Student: The target is a bacteriocin immunity protein from Streptococcus.

Target sequence: MIDIKTNKTLLGQIETILNTQLLSVQELAILKHAQTALQHDEYLLKVIAYLKQELSPLAISNSLTPEVSGLFLEINRQHPVTRAAAIWNFLVPKTK

Starting binder: MSDEEIIEILERILYIIDDIAIYVIENKGEGISDEIKRRLAEIAREAYRIGYRFEEEYLRRRLS

In silico complex, binder last:
Amino acid sequence: MIDIKTNKTLLGQIETILNTQLLSVQELAILKHAQTALQHDEYLLKVIAYLKQELSPLAISNSLTPEVSGLFLEINRQHPVTRAAAIWNFLVPKTK
Amino acid sequence: MSDEEIIEILERILYIIDDIAIYVIENKGEGISDEIKRRLAEIAREAYRIGYRFEEEYLRRRLS
């Protein structure tokens, strides 16, 4: 199973894909950006939100390679939209 | 409309977008025409762009 529970494990998954798979220009750019962010200790959930944002249109247009599709599905399984909303709440505190 | 209400609307929109993306992957891109997939991908791109612009503008106002 794909392990993305921490910065280190997510970085490991991304590096494995980058080193072993032939990716589109778009997929490469997205994963390289995430790799850099994780290497600089960016918050895990912020990187997850970035990946969901950038990969969603490619997924919808059926443009993801199999390995990146697997990563995307696992990200969505572990971090459904309600968790993405929590990332927004983390960056933008709720006021009511 | 409050910022919280805007965020809740965006959450609902992004929930639907994520469901569509998962559906396309799980069905191997079948059952939806290429034209509809292209239009849905553009909608997804715009929804996330709006969310980023809102977050960026909201944080900028709070920090100024």

Every structure and outcome here is a computed prediction, not a measurement.

The binder's Y48, on helix 2, rests against the target's Q53. What does Y48T do to the predicted strength of the complex?

Tutor: It weakens it. Threonine still touches Q53 and adds a hydrogen bond to its backbone, but that probably cannot replace the broad surface of an aromatic ring. The starting binder remains the parent sequence, on which mutants are built and against which they are judged.

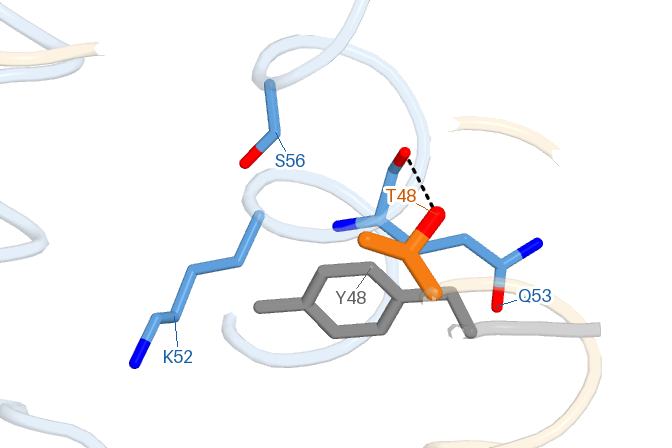
Y48T beside target K52, Q53 and S56, with the old side chain gray, the new one orange and target residues blue. Here and below, any dashes link polar atoms that lie close in one sampled model; a bond that most other predictions lack is treated as absent in the text.

Student: Y15 on helix 1 lies against target V81, and loop residue K28 grazes target N62. Do Y15S and K28G make a better binder?

Tutor: No, it is predicted to be about the same, and neither is kept. S15 hardly reaches V81, while the G28 backbone hydrogen-bonds to N62. A loss and a gain may cancel, or both may matter little.

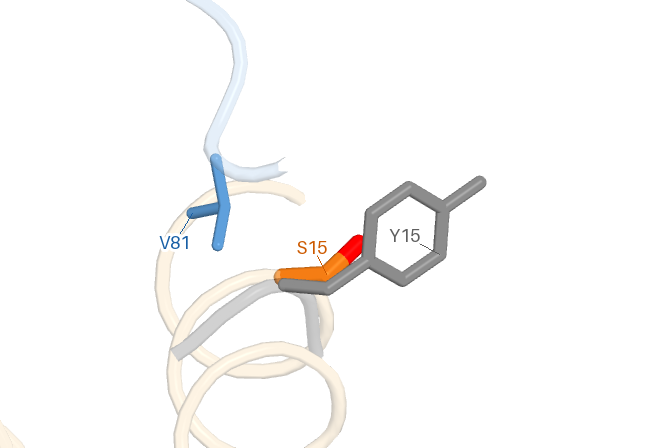
Y15S beside target V81.

Student: V24 sits against target I60 and N62. Tell me whether V24I affects binding.

Tutor: It doesn't appear to in the model, so the parent sequence stands. Isoleucine keeps both partners, but the binder shifts. Its E11 gains a hydrogen bond to the backbone of target R83, its K28 backbone gains one to N62, and its I20 leaves I60. These changes may offset each other.

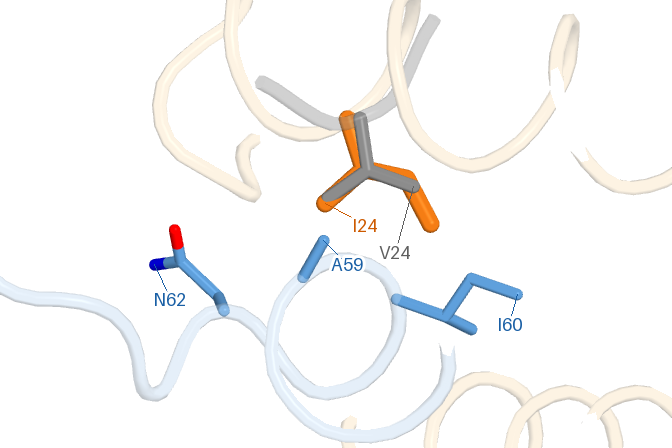
V24I with target A59, I60 and N62.

Student: Y15 touches target V81, and I25 nestles among target A59, S69, F72 and L73. Do Y15W and I25R strengthen the binder's hold?

Tutor: No, predicted binding gets far weaker, and the mutant has no reliable placement on the target. A charged arginine in that largely nonpolar pocket is a plausible cause, though the bulky tryptophan may contribute.

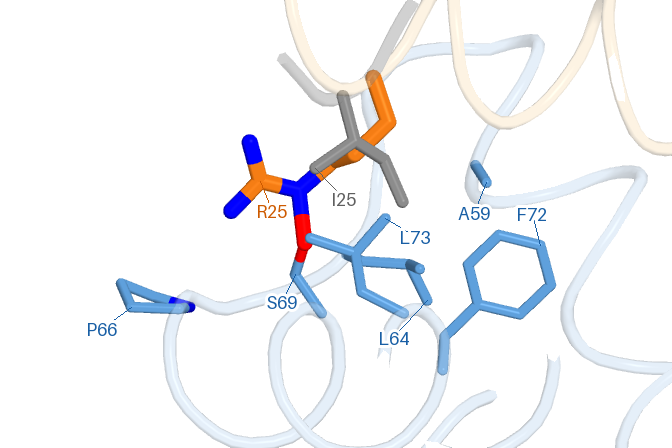
I25R with target A59, L64, P66, S69, F72 and L73.

Student: Y52 both leans on target Q53 and hydrogen-bonds to it. What's the binding outcome of Y52N?

Tutor: A predicted improvement, so N52 enters the parent sequence. Asparagine keeps a hydrogen bond to Q53 and gives up the packing. A compact amide may suit this polar partner better than a large ring does.

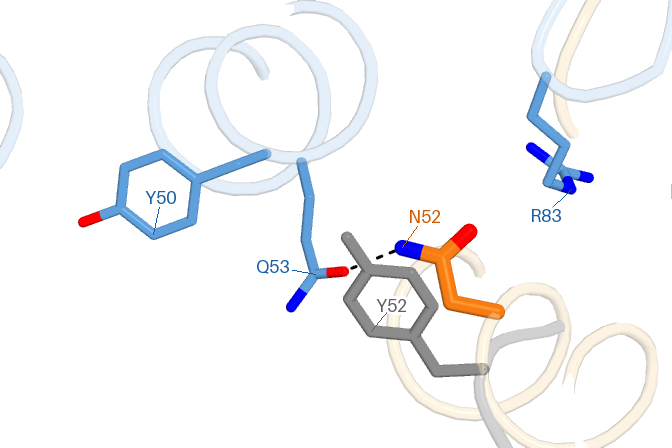
Y52N near target Y50, Q53 and R83.

Student: L10 just brushes target R83, while A21 fits against target I60 and F72. Could L10D with A21W boost binding?

Tutor: No, a large reduction is expected, and no dependable complex emerges. Tryptophan probably overfills the space that alanine occupies, and aspartate may destabilize helix 1, but this mutant cannot separate the two effects.

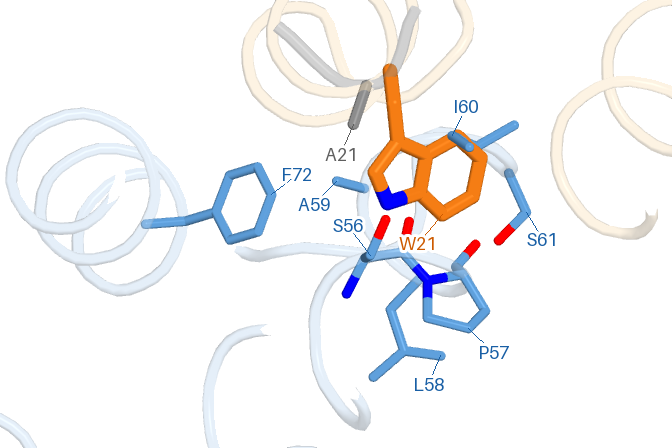
A21W laid onto the earlier design's pose, with target residues including P57, I60 and F72.

Student: In this parent sequence L14 contacts target R83, and Y15 contacts target V81. What do L14I and Y15V do to the strength of the complex?

Tutor: Nothing notable is predicted, and neither is kept. I14 has no lasting target contact, and V15 only skims target P80 and V81. This suggests that the old side chains contribute modestly.

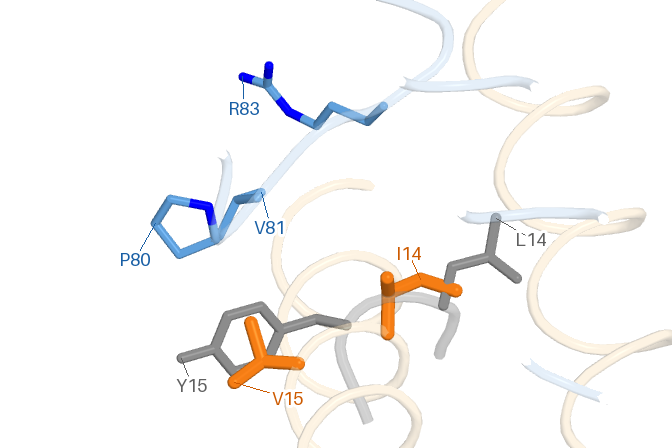
Y15V and L14I near target P80, V81 and R83.

Student: Again Y15 is on target V81, and V24 is on target I60 and N62. Do Y15E and V24I make a better binder?

Tutor: Yes, the prediction says they do, and both join the parent sequence. Each new residue keeps the same partners, so the contacts don't explain the gain. V24I alone is neutral in the starting binder, which hints at the glutamate or the combination, but Y15E is not isolated.

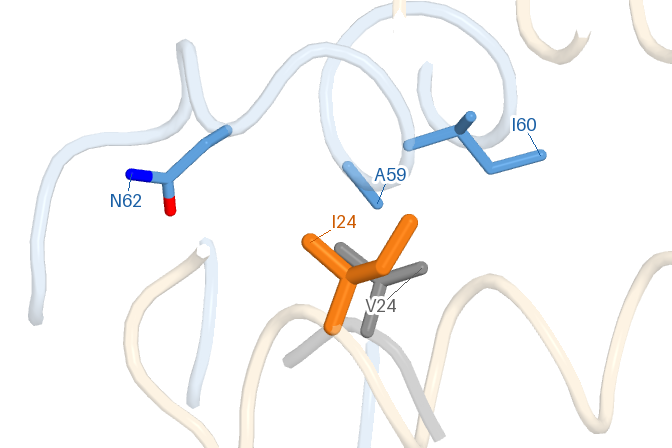
V24I beside target A59, I60 and N62.

Student: K37 lightly touches target I60, S61 and N62. N52 now hydrogen-bonds to target Q53 and the backbone of target A49. Tell me whether K37I with N52S affects binding.

Tutor: It seems to: modelled binding weakens greatly. I37 settles against S61, while S52 bonds to Q53 and target R83 but not A49. Elsewhere, binder I7 meets target W88, binder A44 meets target P57, and binder E11 moves from target V81 to T82. Losing lysine's charge or asparagine's reach may outweigh those new contacts.

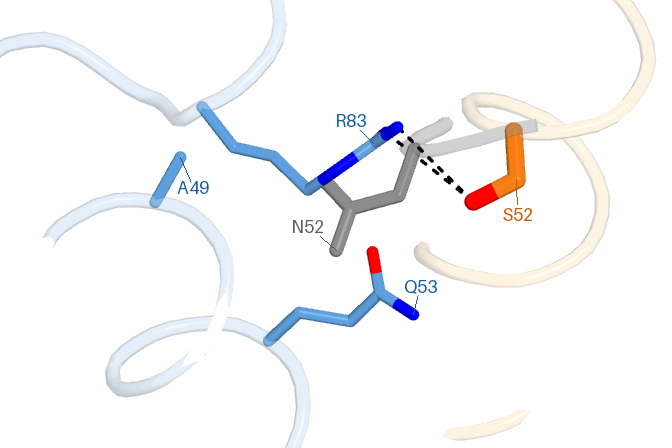
N52S with target A49, Q53 and R83.

Student: I7 scarcely reaches target A85, and L40 scarcely reaches target I60. Do I7F and L40F tighten the binder's hold?

Tutor: No, computed binding gets weaker. F7 finds no steady partner, and F40 still only grazes I60. The rings seem to add bulk without adding useful interface.

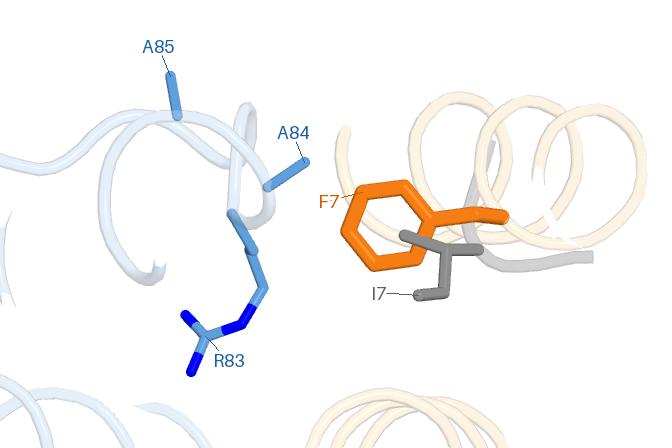
I7F near target R83, A84 and A85.

Student: E11 rests on target V81 and hydrogen-bonds to the backbone of target A84. I25 fills the pocket of target A59, S69, F72 and L73. What's the outcome of E11V with I25V?

Tutor: A reduction in predicted binding. V11 keeps V81 but loses the hydrogen bond, and V25 no longer reaches S69. Binder E26 picks up L73, while binder I24 loses target N62. Either the missing bond or a less completely filled pocket could be responsible.

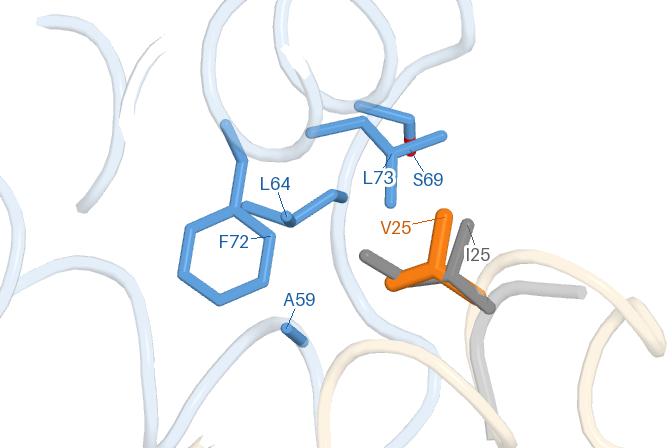
I25V among target A59, L64, S69, F72 and L73.

Student: A44 makes faint contact with target S56, P57 and I60. Could A44E boost binding?

Tutor: No, it is predicted to reduce binding sharply, leaving the binder's position uncertain. There is probably too little room for glutamate, and too little water beside proline and isoleucine to accommodate its charge.

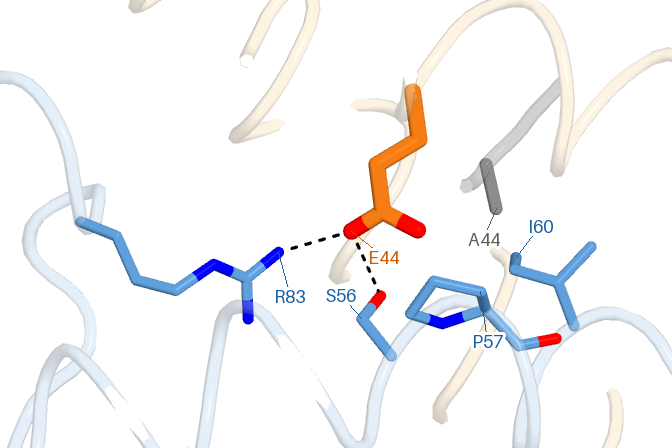
A44E with target S56, P57, I60 and R83.

Student: I20 lies against target I60, and L59 against target W88 and V92. What do I20W and L59Y do to the complex?

Tutor: They weaken it in the model. W20 stays on I60, but Y59 contacts target I87 instead, and the binder shifts, bringing its E11 against target T82. The larger rings may force a less favorable fit, though neither can be singled out.

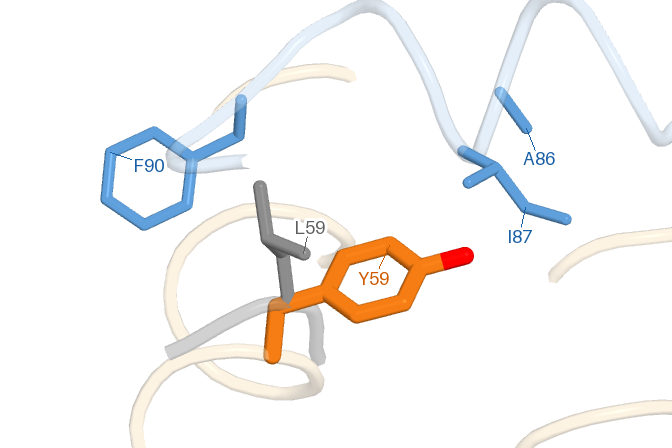
L59Y near target A86, I87 and F90, with the old binder laid onto the new pose.

Student: A41 is tucked against target P57 and I60. Does A41L make a better binder?

Tutor: No, a far worse one is predicted, with no trustworthy bound arrangement. Leucine is nonpolar like those neighbors, so size is the likely problem: it may hold helix 2 away from the target.

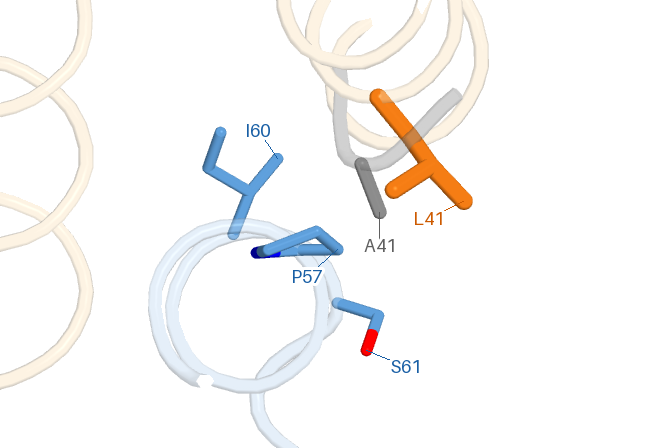
A41L beside target P57, I60 and S61.

Student: Loop residue G29 brushes target N62, and A41 sits on target P57 and I60. Tell me whether G29Y together with A41L affects binding.

Tutor: It seems to: predicted binding is again far weaker than for the parent sequence, with no clear placement. A41L does that by itself, so we learn only that G29Y doesn't rescue it.

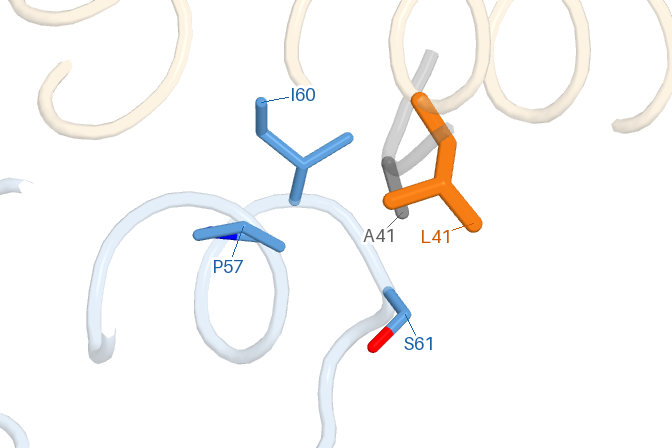
A41L with target P57, I60 and S61.

Student: K37 skims target I60, S61 and N62. Does K37T strengthen the binder's hold?

Tutor: No, binding is expected to get weaker. Threonine still grazes I60 and S61 but misses N62. Binder I20 also loses I60, and binder I24 loses N62. Lysine's length or charge may help seat this region, which would also fit the result for the mutant containing K37I.

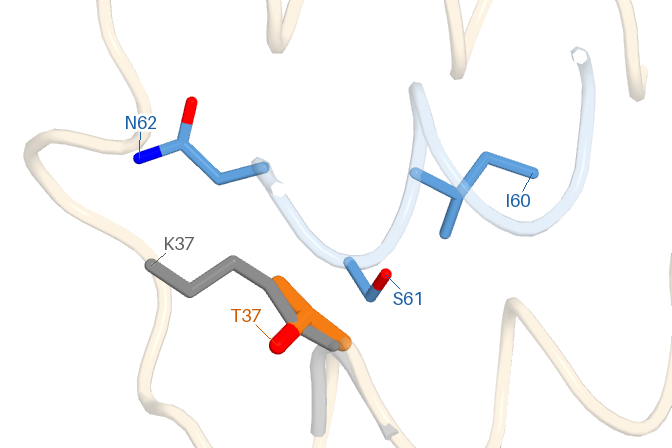
K37T near target I60, S61 and N62.

Student: L14 now rests on target V81, while E46 has no stable target contact. What's the binding outcome of L14F with E46I?

Tutor: A predicted improvement, and both are kept. F14 stays on V81, and I46 still has no steady partner. Binder Y48 loses contact with target K52 and S56, and binder L59 with target W88, so the contacts offer no clear explanation. Phenylalanine may cover V81 better, or I46 may act within the binder.

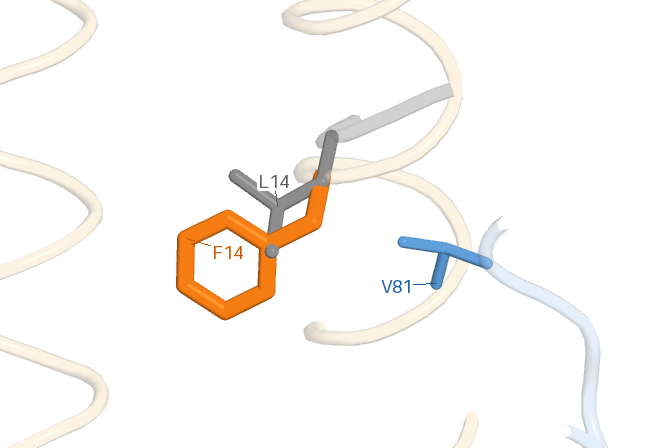
L14F beside target V81.

Student: Which design is best overall?

Tutor: The one carrying L14F, Y15E, V24I, E46I and Y52N. It is predicted to bind far better than the starting binder, and its interface is modelled with confidence.

Its sequence: MSDEEIIEILERIFEIIDDIAIYIIENKGEGISDEIKRRLAEIARIAYRIGNRFEEEYLRRRLS

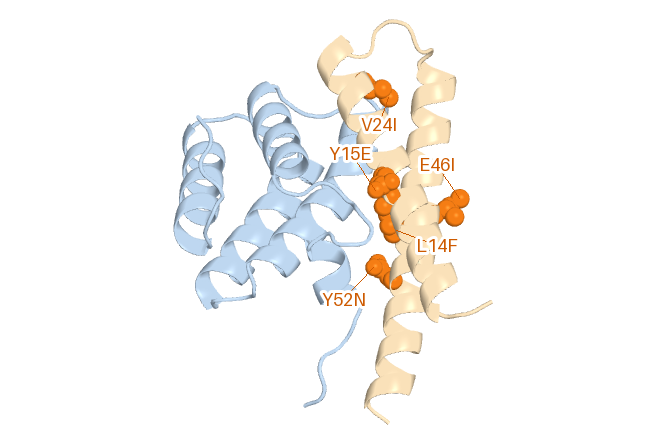
The whole final complex, with the target pale blue, the binder pale orange and side chains that differ from the start as orange spheres.

Student: What does this target want from a binder?

Tutor: The predictions favor a closely fitted nonpolar center. Binder I20, A21, I24 and A41 gather around target I60, binder I22 meets target L73 and N76, and binder I25 fills the pocket of target A59, S69, F72 and L73. Alanine is favored at binder positions 41 and 44, and probably at 21. Isoleucine looks preferable at 25, although its alternatives come paired with other substitutions.

Around that center, the favored design uses polar and charged partners. Binder D18 and E8 form salt bridges with target K52 and R83 respectively, though no mutant tests them, and binder N52 hydrogen-bonds to target Q53. The predictions also prefer the binder's aromatic Y48 against Q53 and its long K37 beside target S61. Binder E11, F14 and E15 cover target V81, with positions 14 and 15 accepting varied side chains, while binder I7 and E55 reach target W88 and L91.

The predictions argue against bulk or charge where the binder's alanines approach the target, against shortening K37 or Y48 to threonine, and against assuming that a light contact leaves room for a larger side chain.